A nanobody against a bacterial GCN5-related N-acetyltransferase

Our starting design was a nanobody of 120 residues that could not be placed with any confidence on its target, a bacterial GCN5-related N-acetyltransferase. Every structure and every change in binding here was computed rather than measured.

The target had this sequence: MEYYFENLSNEDRKPVIDIFNHYIENSFAAYFENKVSYDFFNGFMRISEGYPRIAVKSNNGELIGFALLRPYNPIPTFRRTAVISYFIKPTHIRKGIGKSILENLIGKAKEMGIDSILASISSLNEISINFHLKNGFMKCGVLSKVGHKFGKDFDEILMQKIL

The nanobody began as: ELQLVESGGGLVQAGGSLTVSCAASGRTFSLLSMGWSRQAPGKERELVAGIRFDGRNSYADTVKGRFTISRDNAKNTLYLQMNSLKPEDTAMYYCAAVKMVRVFSFEDYWGQGTQVTVSG

In silico complex, binder last:
């Protein structure tokens, strides 16, 4: 394979946030309107504490993506449900990396007793919606016109994969 | 609004021990995932330790075996016990918490920090 996975760590801070900020400024894949500081990486690590979180690296060690699971809700009633987030450097999308990320995270989720994975996707991010449909997610809800970014309204599409 | 206040920093000799504390205001402390980060002069802020709402924890490699994170939900307090301190542990230590405010979003909260200085 032309890439490999590692556990996400402090050394990944800058490239992770650079990828996230690219999507903030140029897409509906991230819901923030303004770039975040590198300290925001600490937020990613805190929300995913005790959950799978990975760096995707090319063979030369360049970070080309990252992914994490986090709790759907910290109340123990919901402990078997997680939320997925992942981002791939734009130069490396549509090369099967997203499917490999998902397979890796699903395996780890099952090991820890998670049986439901949710994703929140903007209605204007059709590539992501189609990817998740192809990989066994189903639309389970639509929050109509709840988002606004770049002068456009969008829906929040809720998707679920039952494991 | 959630507020985080650190205390317990100070000057300590190499090889010594110190406990820093973080008092949290609010009624949802037991639902927070929390942690400690540190920033040495001229360096980026780095994660030191994290603790999940259910008590699971993790540590940066540089502090494993020397530092212990814990929480006391009755007192709304997060702790970091630091043993076998080294001069390179000198930094401003920040308490942080993540509060989930929507199903797919969160708010990141930081304290003002407490200085730990390790001499020798």
């Amino acid at each position: 394979m032309e890439y490999y996975f590692e556990n996400l760590s402090n050394e990944d801070r800058k490239p992770v946030i650079d990828i996230f900020n690219h999507y903030i400024e140029n897409s509906f894949a991230a819901y923030f309107e303004n770039k975040v500081s590198y300290d925001f990486f600490n937020g990613f690590m805190r929300i995913s504490e005790g959950y799978p979180r990975i760096a995707v690296k090319s063979n030369n060690g360049e970070l080309i993506g990252f992914a994490l699971l986090r709790p759907y809700n910290p109340i123990p009633t919901f402990r078997r449900t997680a939320v997925i987030s992942y981002f791939i450097k734009p130069t490396h999308i549509r090369k099967g990396i997203g499917k490999s990320i998902l397979e890796n995270l699903i395996g780890k989720a099952k090991e820890m007793g998670i049986d439901s994975i949710l994703a929140s996707i903007s209605s204007l991010n059709e590539i992501s919606i189609n990817f998740h449909l192809k990989n066994g997610f189903m639309k389970c809800g639509v929050l109509s016109k709840v988002g606004h970014k770049f002068g456009k309204d969008f829906d929040e599409i809720l998707m679920q994969k039952i494991l | 609004e959630l507020q985080l206040v650190e205390s317990g920093g100070g000057l300590v000799q190499a090889g010594g021990s110190l406990t820093v504390s973080c008092a949290a205001s609010g009624r949802t402390f037991s639902l927070l995932s929390m942690g400690w980060s540190r920033q040495a002069p001229g360096k980026e802020r780095e994660l030191v330790a994290g603790i999940r709402f259910d008590g699971r924890n993790s540590y940066a490699d540089t502090v494993k075996g020397r530092f212990t994170i814990s929480r006391d939900n009755a007192k709304n307090t997060l702790y970091l016990q630091m043993n076998s301190l080294k001069p390179e542990d000198t930094a401003m230590y920040y308490c942080a918490a993540v509060k989930m405010v929507r199903v797919f979003s969160f708010e990141d909260y930081w304290g003002q920090g407490t200085q730990v200085t390790v001499s020798g």

Residues are numbered sequentially along each chain, without an antibody numbering scheme. Each round made substitutions in the parent, meaning the best nanobody so far.

1. We began with threonine in place of Ser33 in CDR1 and serine in place of Phe104 in CDR3. Without a reliable pose, neither old residue had contacts to describe. The variant was predicted to perform better than the start and became the parent. Thr33 rested against the target's Arg46 and Glu49, while Ser104 met its Tyr31 and hydrogen-bonded to its Glu156. A small hydroxyl group plausibly suited that acid better than a phenyl ring, though either substitution could have brought the gain.

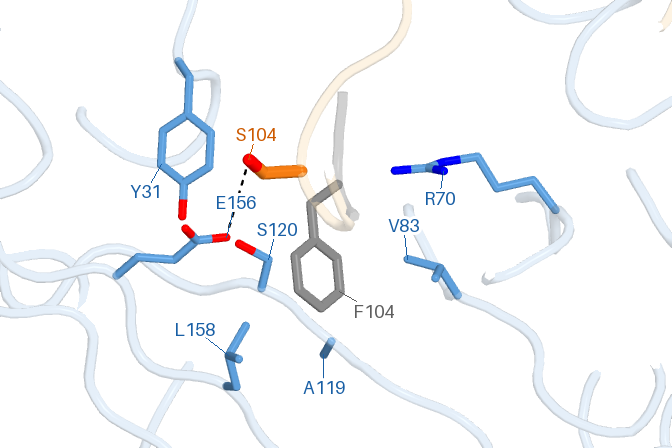
Serine (orange) in place of Phe104 (gray), with target residues including Tyr31 and Glu156 in blue. The close-ups each come from a single predicted structure, whose polar contacts are dashed; the description keeps to bonds found in a majority of the models.

2. Next came glutamate in place of Gly35, a CDR1 residue that grazed the target's Arg46. This greatly weakened predicted binding, and the parent stayed. No dependable pose emerged. An acid beside an arginine sounds attractive, but there may have been no room for a side chain.

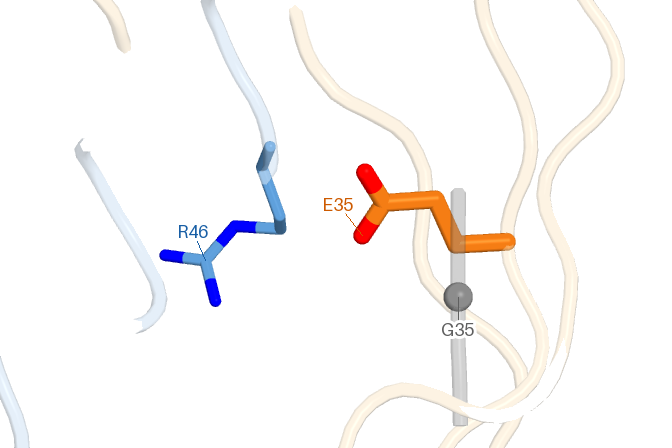
Glutamate in place of Gly35, with the target's Arg46.

3. In CDR3 we had isoleucine in place of Met100, which lay against the target's Ile47, Pro71 and Pro74, and glutamate in place of Asp108, which formed a salt bridge with its Arg46. The variant behaved in the model as an improved binder, and both substitutions were kept. Ile100 held the same partners. Glu108 traded the salt bridge for a hydrogen bond to the target's Gly43 backbone, while the nanobody's Ser37 hydrogen-bonded to Arg46. Either this rearranged network or the stiffer isoleucine may have helped.

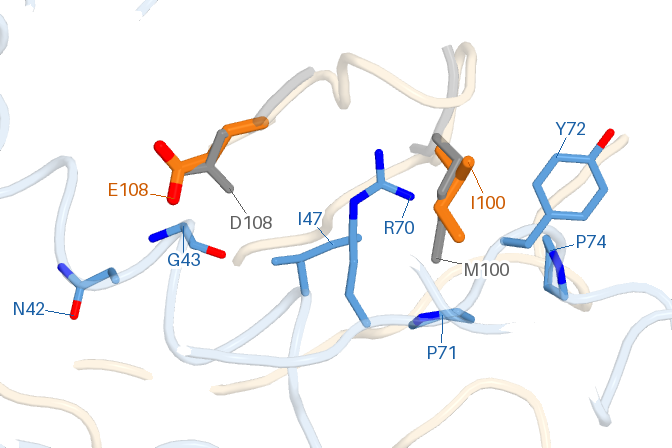
Isoleucine in place of Met100 and glutamate in place of Asp108, with the target's Gly43, Ile47, Pro71 and Pro74.

4. Then came tryptophan in place of Phe106, a CDR3 residue touching the target's Phe40, Gly43 and Ile47. The computed verdict was favorable, and the substitution was carried forward. Trp106 kept those contacts and reached the target's Phe44 and Arg70. The larger ring probably covered this hydrophobic helix face more fully, outweighing a lost backbone hydrogen bond from the nanobody's Arg102 to Arg70.

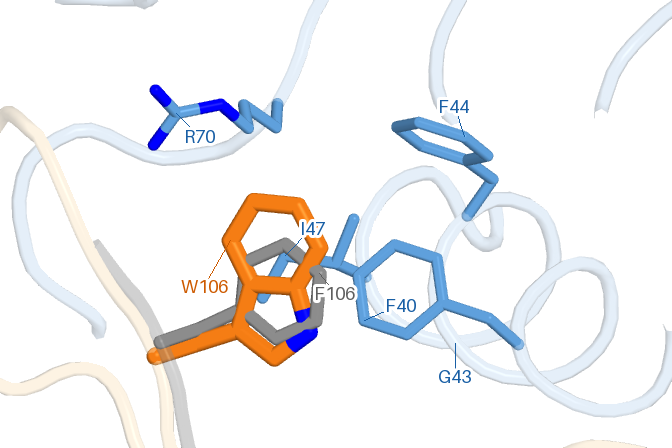
Tryptophan in place of Phe106, among the target's Phe40, Gly43, Phe44, Ile47 and Arg70.

5. This round put isoleucine in place of Leu31 in CDR1, which touched the target's Pro74, and leucine in place of Val103 in CDR3, which touched its Tyr72, Val83 and Leu158. The prediction read as probably a worse binder, so neither was kept. Ile31 still met Pro74, while Leu103 exchanged Leu158 for the target's Leu118. The nanobody's Glu44 lost its salt bridge to target Arg13, and Ser104 lost its hydrogen bond, suggesting that the altered shapes nudged the wider interface.

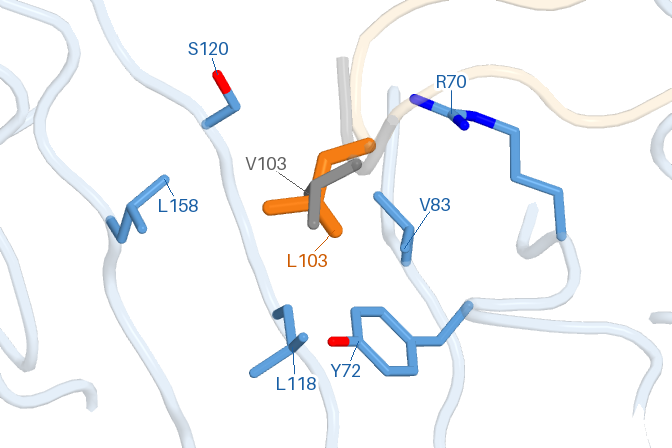
Leucine in place of Val103, with the target's Tyr72, Val83, Leu118 and Leu158.

6. Here we had tryptophan in place of Gly35, beside the target's Arg46, and methionine in place of Val103, on its hydrophobic patch around Val83. The variant was predicted to perform far worse than the parent and was set aside. Trp35 lay against Arg46, and Met103 added the target's Leu118, Ala119 and Ser120. However, the nanobody's Thr33, Ser37 and Leu47 lost their respective contacts with target Glu49, Arg46 and Asn42. Bulk at position 35 may have pried its neighbors away.

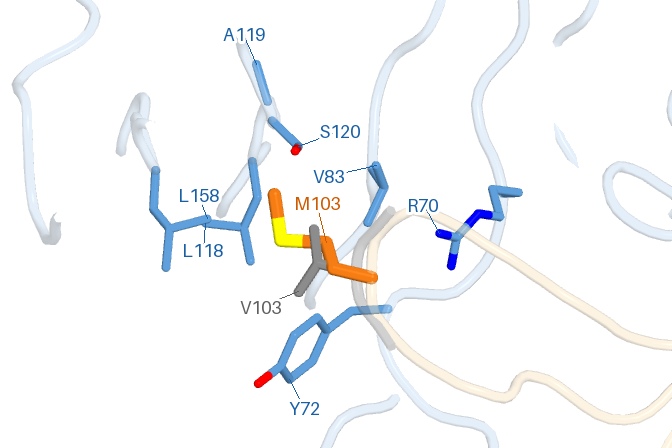
Methionine in place of Val103, with the target's Tyr72, Val83, Leu118, Ala119 and Ser120.

7. In CDR2 came arginine in place of the nanobody's Gly50, which only brushed the target's Glu49. This sharply weakened modelled binding, and the glycine stayed. The variant could not be placed reliably. As in round 2, crowding probably counted for more than the prospect of pairing opposite charges.

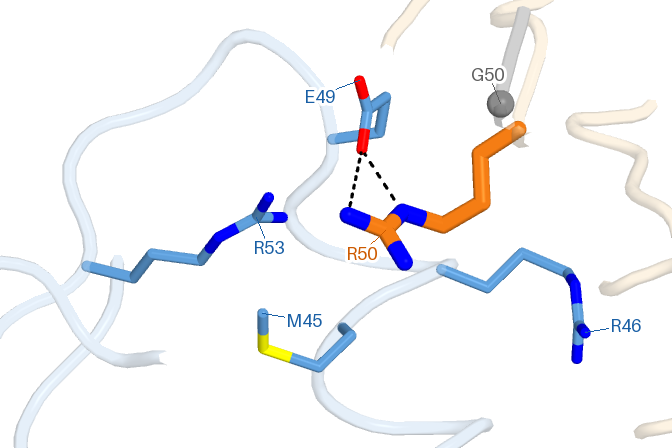
Arginine in place of the nanobody's Gly50, with the target's Met45, Arg46, Glu49 and Arg53.

8. We then saw lysine in place of both Gly35, near the target's Arg46, and Arg52 in CDR2. Arg52 had leaned on the target's Glu49 and Tyr51 and hydrogen-bonded to its Gly50 backbone. The variant behaved in the model as a severely compromised binder and was dropped. There was no trustworthy pose to inspect. A long cation beside Arg46 was a reasonable suspect, although its effect was not isolated.

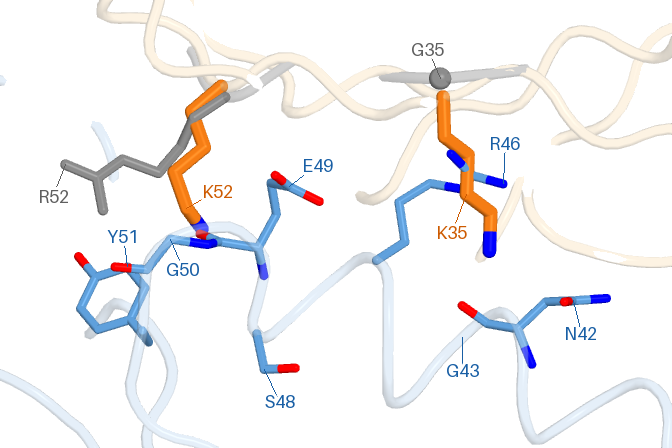
Lysines in place of Arg52 and Gly35, laid onto the parent's pose near the target's Arg46, Glu49 and Tyr51.

9. Next were phenylalanine in place of Arg52, on the target's loop from Glu49 to Tyr51, and tyrosine in place of Val98, a CDR3 residue against its Arg46 and Ile47. The computed verdict was strongly unfavorable, leaving the parent unchanged. Phe52 still lay on the loop but offered no hydrogen bond, and Tyr98 left Ile47 for the target's Asn42 and Gly43. Despite gains elsewhere, the nanobody's Thr33, Trp106 and Glu108 all lost contacts. The tyrosine may have been too large to sit against the helix.

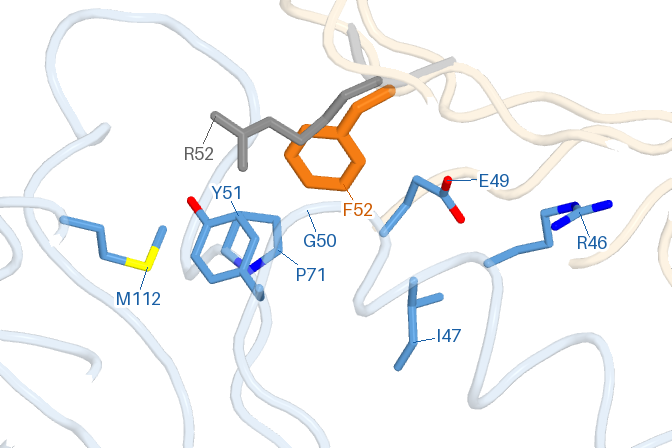
Phenylalanine in place of Arg52, with the target's Glu49, Gly50, Tyr51 and Pro71.

10. This round combined lysine in place of Gly35, next to the target's Arg46, with tyrosine in place of Glu108, which bonded to its Gly43 backbone. The prediction read as probably a much worse binder, and the pair was discarded. No credible pose remained. Crowding at position 35 again fitted the result, though removing the glutamate could also have mattered.

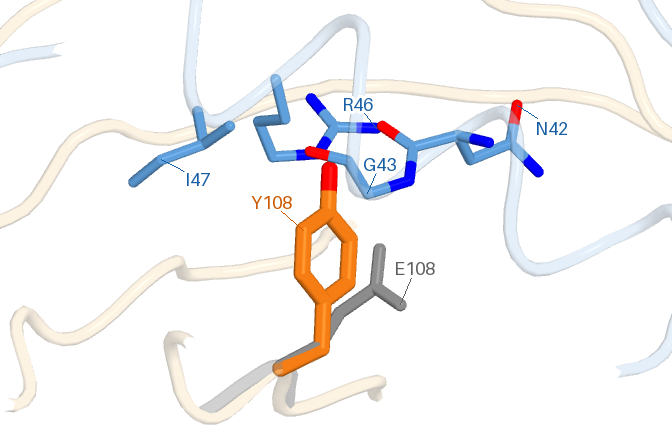
Tyrosine in place of Glu108, laid onto the parent's pose beside the target's Asn42, Gly43, Arg46 and Ile47.

11. Then we had tryptophan in place of Ile100, which touched the target's Ile47, Pro71 and Pro74, and lysine in place of Glu108, the partner of its Gly43. The variant was expected to perform far worse than the parent and went no further. Its placement was uncertain, so contacts could not explain why. The ring may have crowded the prolines, or the lysine may have repelled the target's Arg46.

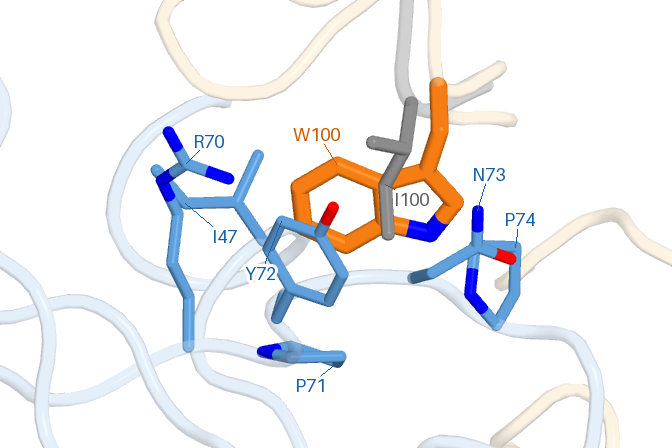
Tryptophan in place of Ile100, with the target's Ile47 and Arg70 through Pro74.

12. Still in CDR3, we had lysine in place of Ala96, which touched the target's Arg46, and serine in place of Arg102, which formed a salt bridge with its Glu156. Together they greatly weakened predicted binding, and neither was retained. Lys96 pressed on the target's Asn42 and Arg46, bringing like charges together. Ser102 gained a backbone hydrogen bond to target Arg70 but gave up the salt bridge, and the nanobody's Glu108 lost its hydrogen bond. Either change in charge could have been costly.

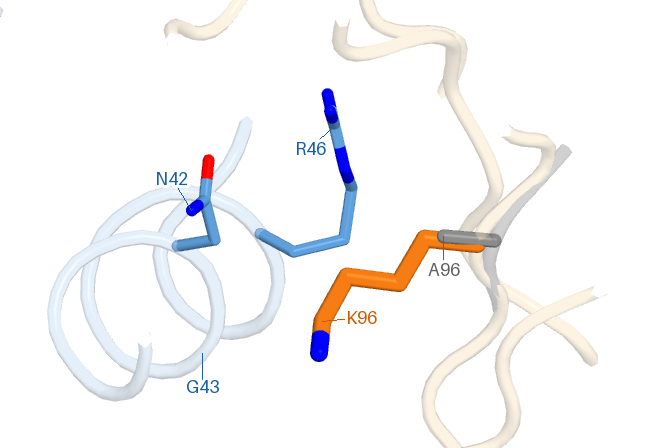
Lysine in place of Ala96, with the target's Asn42, Gly43 and Arg46.

13. Next came phenylalanine in place of Leu31, on the target's Pro74, and glutamine in place of Arg52, on its Glu49, Gly50 and Tyr51. The variant behaved in the model as roughly equivalent to the parent, which stayed. Phe31 added the target's Ile75, and Gln52 hydrogen-bonded to the Glu49 backbone. The nanobody's Arg56 took over the bond to target Gly50, while its Thr33 lost Glu49. Gains and losses may have cancelled.

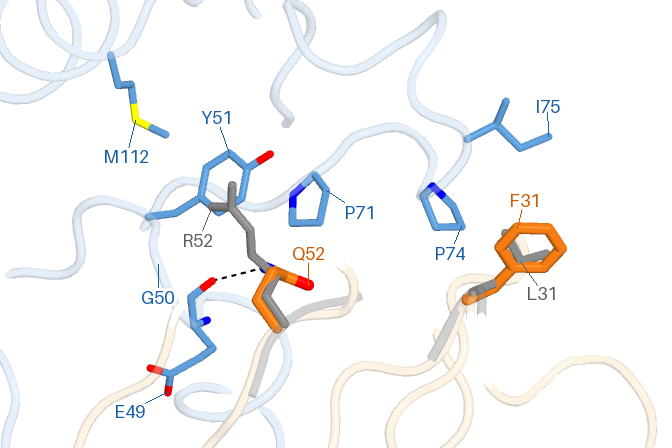
Glutamine in place of Arg52 and phenylalanine in place of Leu31, with the target's Glu49, Tyr51, Pro74 and Ile75.

14. We then had histidine in place of Ser58 in CDR2, whose backbone and side chain both hydrogen-bonded to the target's Glu49, and isoleucine in place of Val103, against target Tyr72, Val83 and Leu158. The computed verdict was strongly unfavorable, and both were left behind. His58 still engaged Glu49 but lacked the backbone bond, while Ile103 left Tyr72 for the target's Leu118 and Ser120. The nanobody's Glu44 again lost its salt bridge, hinting that larger residues shifted the fit.

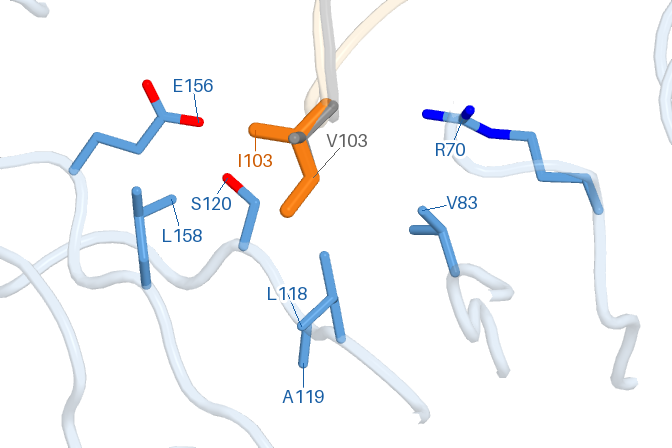
Isoleucine in place of Val103, with the target's Arg70, Val83, Leu118, Ser120 and Leu158.

15. This round put tryptophan in place of Val98, which sat against the target's Arg46 and Ile47. The prediction read as probably a far worse binder, so valine stayed. Trp98 met the target's Gly43 and Arg46 but lost Ile47. Despite some new contacts elsewhere, the nanobody's Ser37 lost its bond to Arg46, and its Thr33 and Arg52 no longer packed against target Glu49. This lone substitution supported the suspicion from round 9 that large rings fitted poorly here.

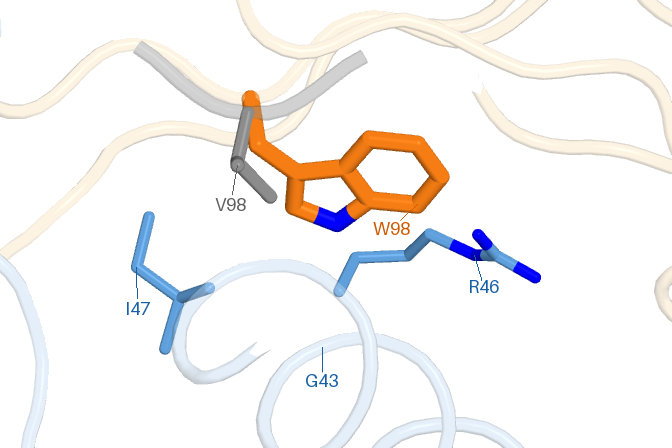
Tryptophan in place of Val98, with the target's Gly43, Arg46 and Ile47.

16. In CDR2 came valine in place of Arg56, which skimmed the target's Gly50. The variant was predicted to perform better than the parent and was kept. Val56 made only glancing contact with the target's Glu49 and Gly50, while the nanobody's Arg52 gained a hydrogen bond to the Glu49 backbone. Valine's own contacts explained little, but removing a nearby positive charge may have let Arg52 settle.

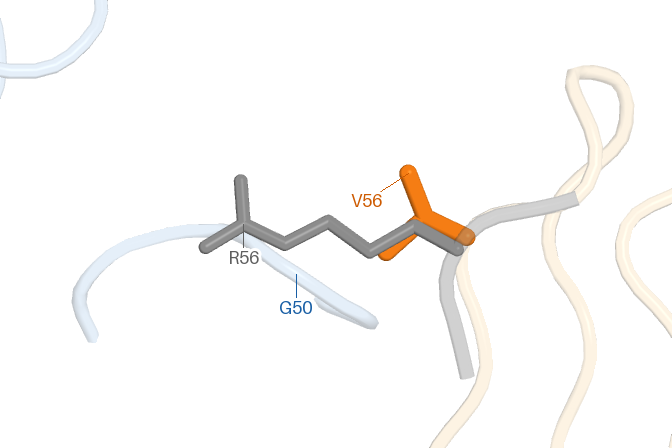
Valine in place of Arg56, with the target's Gly50.

That variant was the best overall, carrying Thr33, Val56, Ile100, Ser104, Trp106 and Glu108. It was predicted to bind far better than the start, and its interface was modelled with confidence.

Its sequence was: ELQLVESGGGLVQAGGSLTVSCAASGRTFSLLTMGWSRQAPGKERELVAGIRFDGVNSYADTVKGRFTISRDNAKNTLYLQMNSLKPEDTAMYYCAAVKIVRVSSWEEYWGQGTQVTVSG

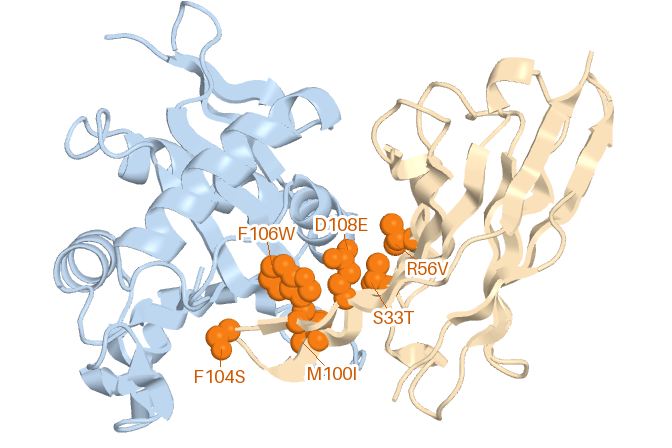
The final complex, with the target in pale blue, the nanobody in pale orange and the side chains that differ from the start as orange spheres.

So what did this target want from a binder? The predictions favored a CDR3 with well-fitted hydrophobic side chains: a broad aromatic at 106 against the target's Phe40, Phe44 and Ile47, a compact valine at 98 on the same helix, and isoleucine at 100 beside its Pro71 and Pro74. At 103, valine lay against the target's Tyr72 and Val83 with its backbone bonded to Arg70. Every larger residue there fared worse, though always alongside another substitution.

Around that core, the favored design offered polar partners: Arg102 and Ser104 for the target's Glu156, Glu108 for its Gly43 backbone, and Thr33, Arg52 and Ser58 around its Glu49, with valine preferred to arginine at nearby position 56. The framework joined in, with Ser37 meeting the target's Arg46 and Glu44 its Arg13.

Above all, the predictions favored leaving room around the target's Arg46 and Glu49. That meant keeping the nanobody's Gly35, Gly50 and probably Ala96 small, avoiding large rings at 98, and resisting an opposite charge where there seemed to be no space for the side chain carrying it.